Interviewer: The target is a DUF3846 domain-containing protein from Christensenella: MGKINVLKIEPMKTPHMIEIEDSLESLQHEVGGYIEATYPFDDYVGIICNEEGKINGLPLNRAIYNEVGEMADIIAGDFLVVGLGDEDFISLNSEYAAKYSKLFQCPEQFIKIGGKISVIRNDAVAIPIPREMPMEENEPEL

The starting binder is a nanobody, numbered sequentially along its chain: EVQLVESGGGVVQPGGSLRLSCVASRIPFRVSVMAWYRQTPGNQRDWLATIKYDDRKEYADSVKGRFTVSRDNAKNTVYLQMNSLRPEDTALYYCRDEDLGYWGQGTLVTVSS

Co-folded model of the target and the binder:
Amino acid sequence: MGKINVLKIEPMKTPHMIEIEDSLESLQHEVGGYIEATYPFDDYVGIICNEEGKINGLPLNRAIYNEVGEMADIIAGDFLVVGLGDEDFISLNSEYAAKYSKLFQCPEQFIKIGGKISVIRNDAVAIPIPREMPMEENEPEL
Amino acid sequence: EVQLVESGGGVVQPGGSLRLSCVASRIPFRVSVMAWYRQTPGNQRDWLATIKYDDRKEYADSVKGRFTVSRDNAKNTVYLQMNSLRPEDTALYYCRDEDLGYWGQGTLVTVSS
């Protein structure tokens, strides 16, 4: 069982690379429970997140948008972006590490306005300045 | 690329049993959520059972108590044990990787009256 380099995204933080064991236990440790694997991108990468994150009230972390810019999912809690091999997770190569670090670089906040979920990308830690996303607002979570 | 290959289908009498197998390749099977579906001509595919990587299982009401899903992670294989088969269980049976959305080709089960 080798070690792999993966991208970790935490609520209200910028992404960073970590080295983990390529094992179920390591994946569960990083997300804090049972894992869920999802593959919303065309690249050979996967997202590993907490299967029960929303049910257990983990903080909303990042939205995933489809090709037309609609919010397709909101991930709760810490999650990983991992490389996909034939039948295993592998290290994220440098191209994908840069791509997905950029994709998730801005922390997001999810607030309800007028019955709709709005997303504010946080460019600063102390006092975030709200930004209108060019994409559609999402429904409230809860 | 991804291949899911079902086997074990055949002709069986009512009340009989069959065991279906699905061998997966080129997926991260050890973290996968696998499922069985079936389809009769002219109808949508019906969900039957789901099994998670850690053996947690769910069944459709129509097969609960008669069908059992299991997996062998060392062999990248999911099984469907079908007992007390009825003529209405006649269908093409598919396995599916629920995470990636890939389907197998299916294996035909015929329960002849």

Where do they meet?

Designer: The binder's CDR1 lies against the target's D86–F89 loop and reaches D22. CDR2 meets target L24, Y34, I35 and E51, while CDR3 rests on target Y39. All structures and outcomes here come from computation, not experiment.

Interviewer: What about F29→M/L100→F on the binder? F29 grazes target E87, and L100 packs against target Y39.

Designer: It ranks lower than the start, with no reliable pose. An aromatic partner for Y39 is chemically plausible, but brings no evident benefit in this pairing.

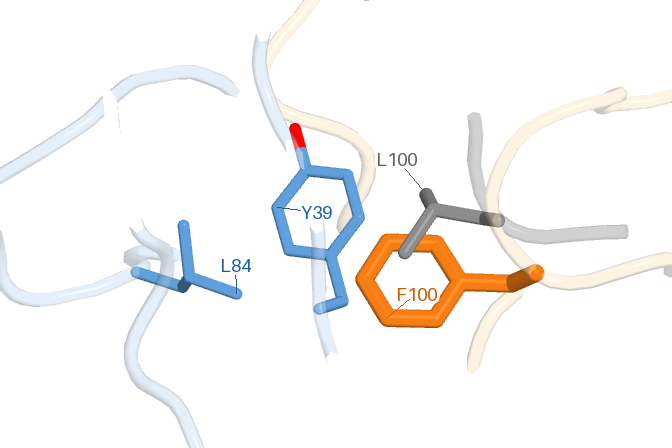
L100→F beside target Y39 and L84, with the old side chain gray, the new one orange and target residues blue. Throughout, dashed lines are the polar contacts of just the one model drawn; the text follows the consensus of the predictions, so the two can differ.

Interviewer: And Y53→F/D54→W/D99→I? Y53 packs on target L24 and I35 and hydrogen-bonds to I35's backbone. D54 brushes target Y34, and D99 lies against target Y39.

Designer: This mutant ranks far lower, and its placement is uncertain. Phenylalanine lacks tyrosine's hydroxyl, so the backbone bond may be lost, though either other change could contribute.

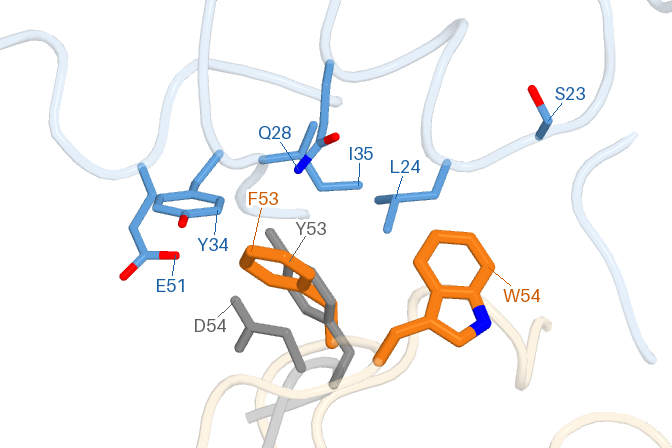
Y53→F/D54→W near target L24, Y34 and I35.

Interviewer: Y53→W/R56→H/L100→N? Besides the Y53 and L100 contacts, that involves R56, which packs on target Y34 and forms a salt bridge with target E51.

Designer: It ranks lower, without a dependable pose. Histidine is shorter than arginine and mostly neutral, so it probably cannot maintain that bridge.

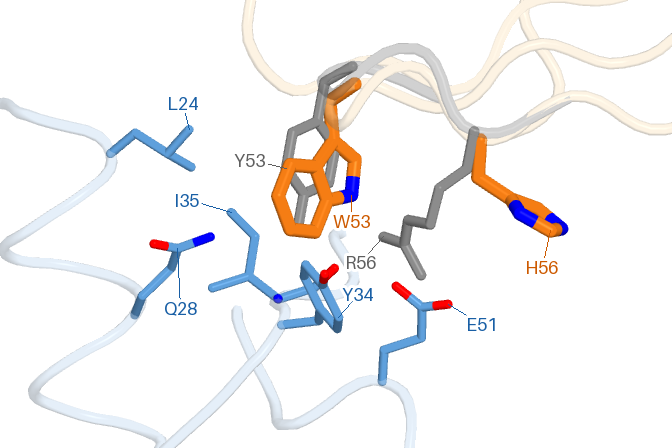
Y53→W/R56→H overlaid on the earlier pose, near target L24, Y34, I35 and E51.

Interviewer: In CDR1, V31 sits against target I35 and F89, while F29 just reaches target E87. What does F29→P/V31→S do?

Designer: The mutant ranks lower and has no clear placement. Serine may be too small and polar for that hydrophobic patch, and proline could distort the loop.

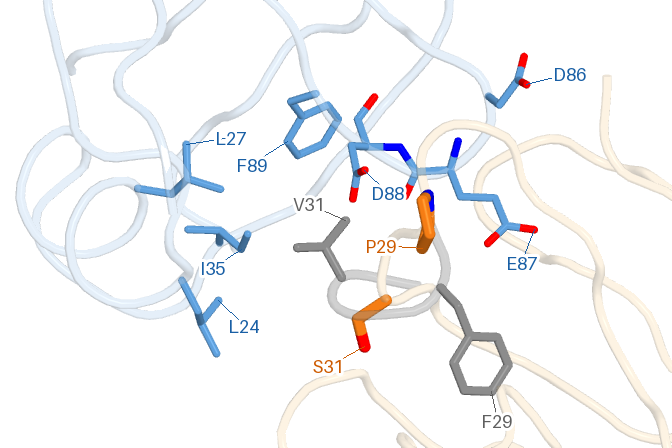
F29→P/V31→S overlaid on the earlier pose, near target I35, E87 and F89.

Interviewer: How about D54→T/R56→S, at two residues touching target Y34, with R56 also bridging to target E51?

Designer: That ranks far lower. The pose is unresolved, but serine has neither arginine's reach nor its charge, which suggests both R56 contacts go.

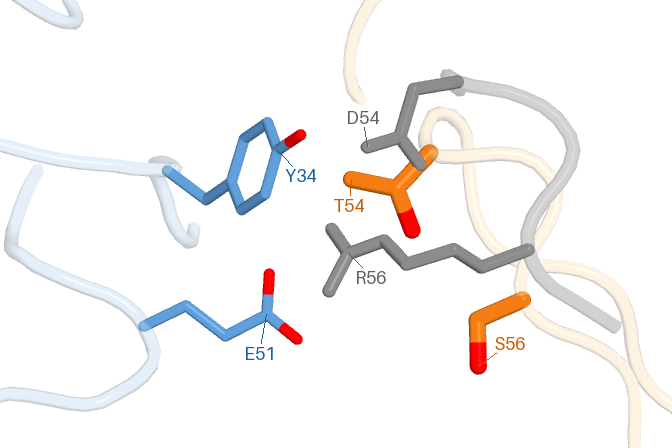
D54→T/R56→S beside target Y34 and E51.

Interviewer: Consider I27→L/F29→Y/K52→S. I27 shares a backbone hydrogen bond with target D86, F29 skims target E87, and K52 forms a salt bridge with target E51.

Designer: Lower is where it ranks, with no trustworthy pose. Removing lysine's charge is a plausible cause, though its effect cannot be separated from the CDR1 changes.

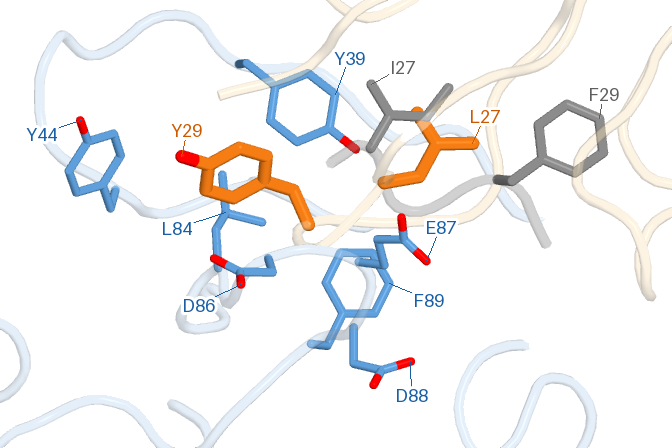
I27→L/F29→Y overlaid on the earlier pose, near target D86, E87 and F89.

Interviewer: And R26→K/I27→N? R26 packs against target D86, pairs with its charge, and makes a backbone hydrogen bond to target E87. I27 bonds to D86's backbone.

Designer: It ranks far lower and cannot be placed with confidence. Lysine keeps the charge and asparagine keeps the backbone groups, so the old contacts offer no clear explanation.

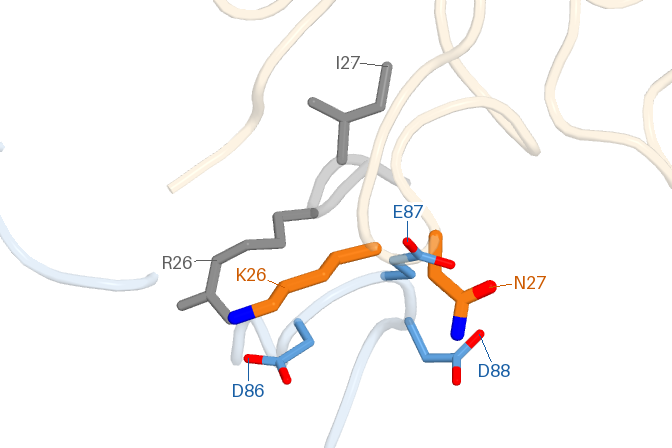
R26→K/I27→N overlaid on the earlier pose, near target D86, E87 and D88.

Interviewer: What of I27→N/L100→R, at the residues meeting target D86 and Y39 respectively?

Designer: This one ranks lower, again without a firm pose. Both mutants with N27 fall behind, hinting that isoleucine supports CDR1's shape, but neither isolates it.

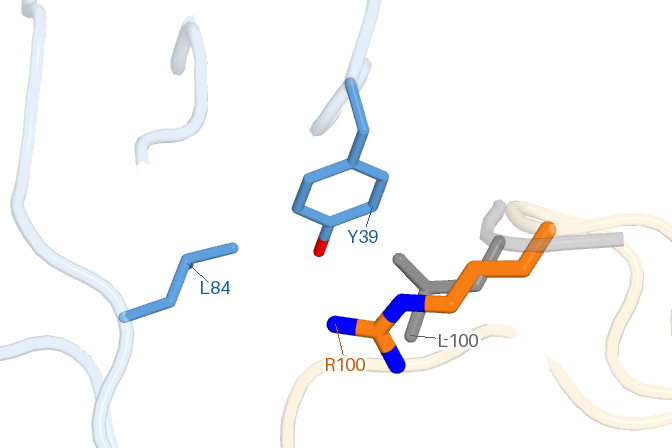
L100→R beside target Y39 and L84.

Interviewer: M34→I/Y53→F/D54→R? Binder M34 has no lasting target contact, Y53 holds target L24 and I35, and D54 brushes target Y34.

Designer: The mutant ranks far lower, its pose undetermined. A second large drop involving F53 suggests the hydroxyl matters, although D54 changes both times too.

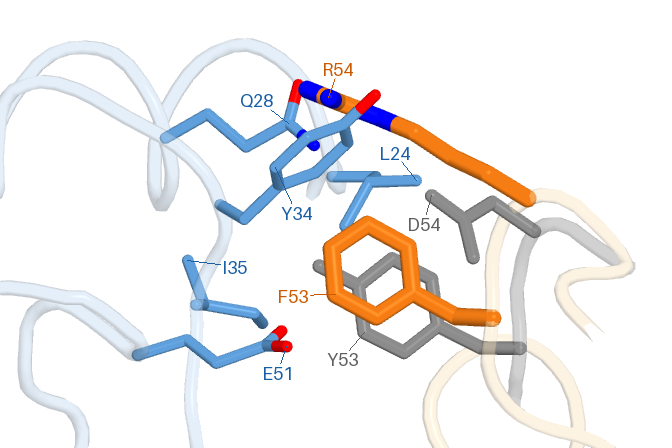
Y53→F/D54→R overlaid on the earlier pose, near target L24, Y34 and I35.

Interviewer: K52 and R56 both form salt bridges with target E51. What happens with K52→H/R56→E?

Designer: It ranks lower, and no convincing pose emerges. Replacing two positive side chains with a mostly neutral one and an acid probably turns attraction to E51 into repulsion.

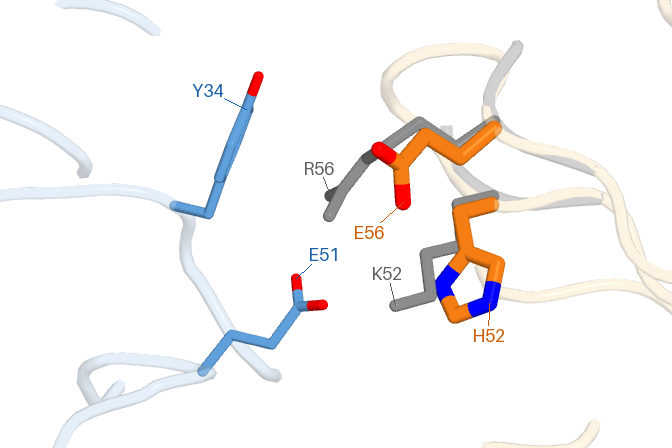
K52→H/R56→E overlaid on the earlier pose, near target Y34 and E51.

Interviewer: And R26→Y/P28→I? R26 engages target D86 and E87, while P28 packs on target F89.

Designer: That ranks higher and becomes the running best. Y26 loses the salt bridge but keeps the D86 packing and the backbone bond to E87. I28 packs along target E87, D88 and F89, and binder R30 now rests on F89 too. Broader coverage of this loop likely explains the gain, though the two changes arrive together.

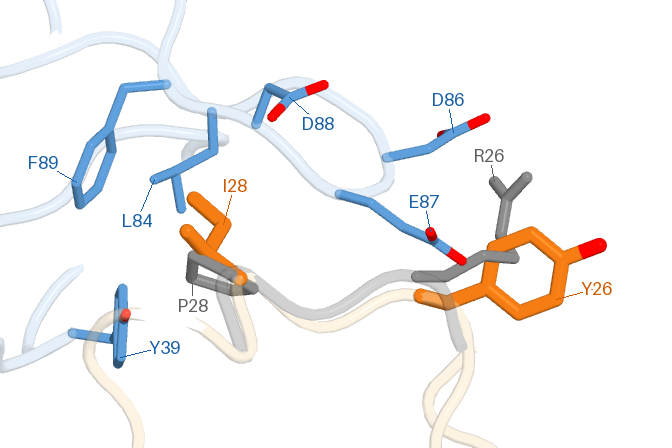
R26→Y/P28→I beside target D86, E87, D88 and F89.

Interviewer: On that running best, how does E98→D/D99→N fare? E98 has no steady target contact, and D99 lies against target Y39.

Designer: It ranks higher, so both changes carry forward. N99 keeps the Y39 packing and adds a hydrogen bond to target A37's backbone, while D98 makes no steady contact. Unlike aspartate, an amide can donate a hydrogen bond, and shedding a negative charge may also suit this acidic site.

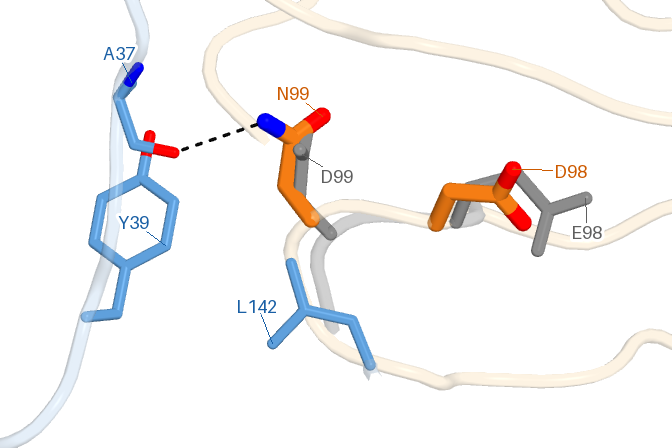
E98→D/D99→N near target A37 and Y39.

Interviewer: Y53→N/R56→S? Those residues contact target L24 and I35, and target Y34 and E51, respectively.

Designer: Against the running best it ranks far lower, with no credible pose. Two small polar side chains probably cannot replace the ring's packing and arginine's salt bridge.

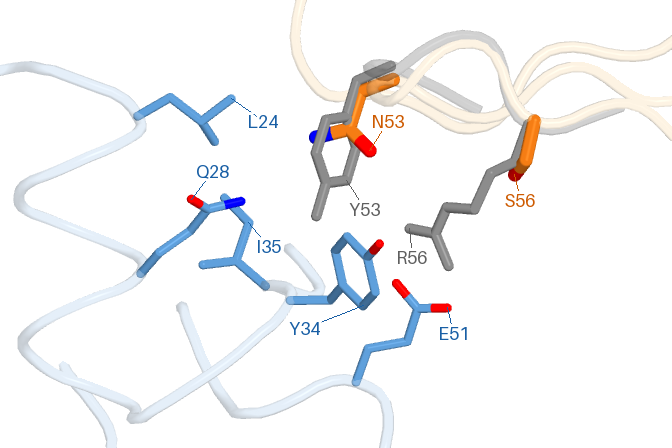
Y53→N/R56→S overlaid on the earlier pose, near target L24, Y34, I35 and E51.

Interviewer: What about I28→L/L100→F, where I28 lines target E87, D88 and F89, and L100 meets target Y39?

Designer: This mutant ranks far lower and its placement is doubtful. Leucine branches farther from the backbone than isoleucine, which might alter the fit, but F100 also appears in an earlier drop.

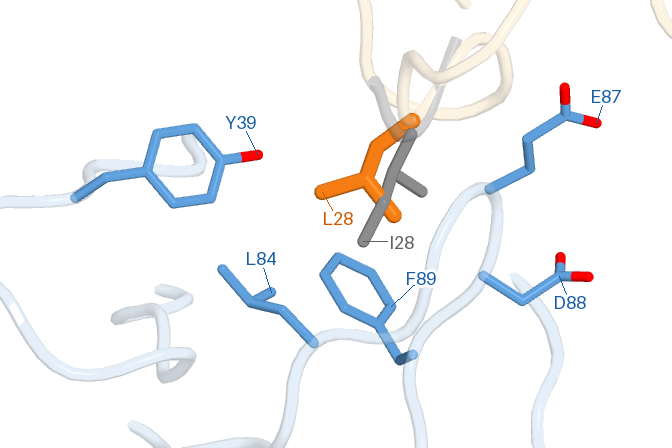
I28→L beside target E87, D88 and F89.

Interviewer: And D54→M/R56→Y/G101→P? D54 grazes target Y34, R56 holds Y34 and target E51, and G101 has no persistent contact.

Designer: It ranks far lower, lacking a settled pose. Tyrosine cannot form the salt bridge, and proline may constrain CDR3 unfavorably.

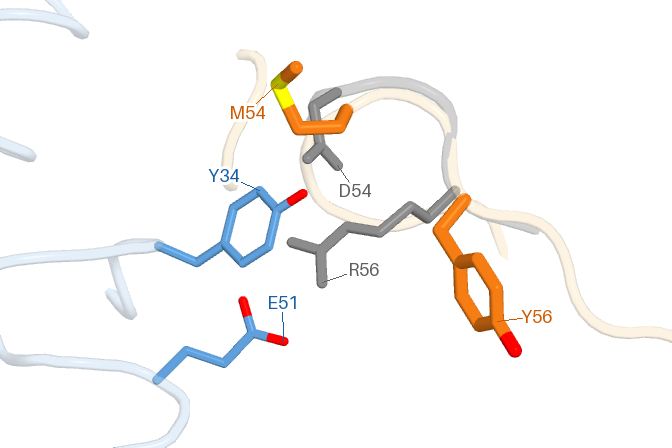
D54→M/R56→Y overlaid on the earlier pose, near target Y34 and E51.

Interviewer: How does I28→L/D98→T compare? I28 packs along target E87 to F89, and D98 touches nothing steadily.

Designer: Far lower in rank. Yet L28 keeps those contacts and adds target Y39, while T98 stays clear of the target, so contacts do not explain it. Both L28 mutants drop sharply, suggesting isoleucine's shape matters, though each carries another change.

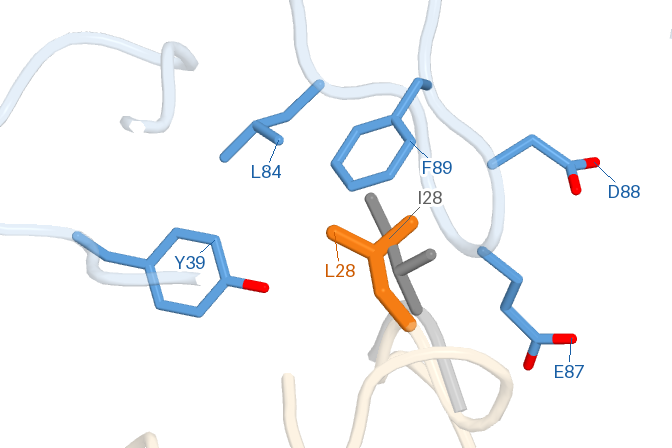
I28→L near target Y39, E87, D88 and F89.

Interviewer: Then Y26→R/L100→R/G101→H? Y26 packs on target D86 with a backbone bond to target E87, L100 rests on target Y39, and G101 has no steady contact.

Designer: It ranks higher, and all three changes enter the running best. R26 restores the D86 salt bridge and keeps the other contacts, R100 packs on Y39, and H101 makes no steady contact. The bridge and added positive charge plausibly suit the acidic surface. R100's earlier drop may therefore reflect its partner, N27.

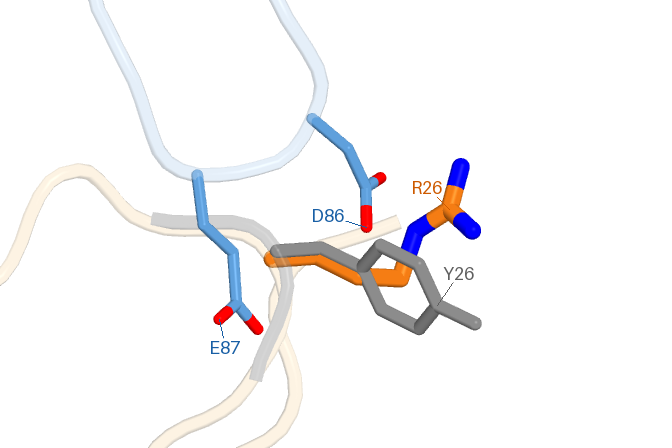
Y26→R beside target D86 and E87.

Interviewer: And I27→K/R56→G? I27 now only brushes target D86 and E87, while R56 still holds target Y34 and E51.

Designer: The mutant ranks far lower, with no reliable placement. Glycine removes the side chain behind both R56 contacts, and K27 may disturb CDR1 despite its seemingly suitable charge.

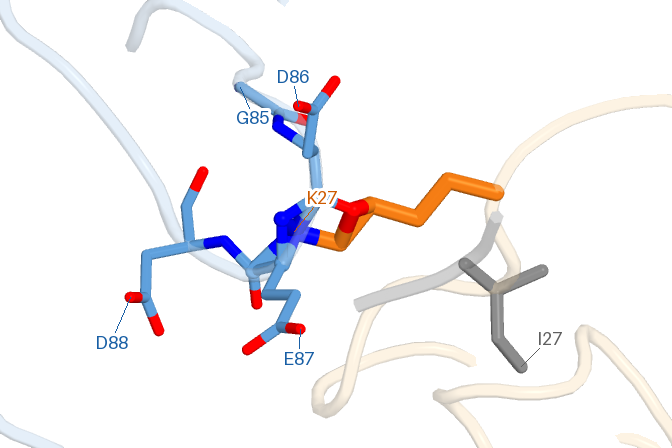
I27→K near target D86, E87 and D88.

Interviewer: Which design is best overall?

Designer: The one carrying P28→I/E98→D/D99→N/L100→R/G101→H, with arginine back at position 26: EVQLVESGGGVVQPGGSLRLSCVASRIIFRVSVMAWYRQTPGNQRDWLATIKYDDRKEYADSVKGRFTVSRDNAKNTVYLQMNSLRPEDTALYYCRDDNRHYWGQGTLVTVSS

It ranks far higher than the start, and its predicted interface is moderately confident.

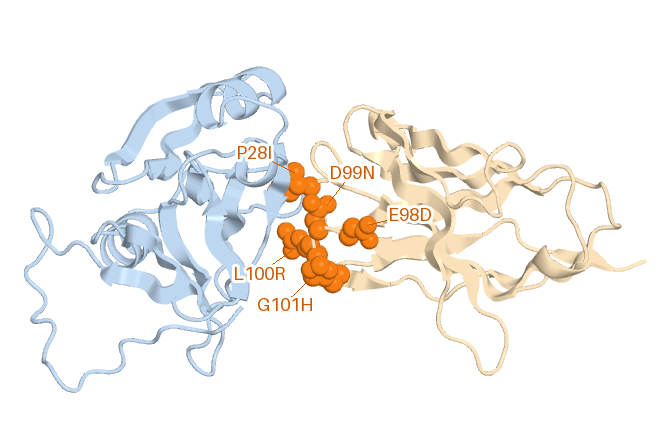
The final complex, with the target pale blue, the binder pale orange and side chains differing from the start as orange spheres.

Interviewer: What does this target want from a binder?

Designer: The predictions favor positive side chains facing its acids: R26 at target D86, R30 at D22 and D88, and K52 and R56 at E51. Binder framework residue N76 adds a hydrogen bond to target E87.

They also favor branched hydrophobic residues, I28 along the target's E87–F89 stretch and V31 against its I35, A37 and F89. Binder Y53 and N99 combine packing with hydrogen bonds to the target backbone, at I35 and A37 respectively, and R100 joins N99 against target Y39.

The predictions disfavor mutants that replace binder I27, K52, Y53 or R56, shrink V31, or put leucine at 28 or phenylalanine at 100. Since every mutant combines changes, these are patterns rather than isolated effects, but even conservative swaps call for caution here.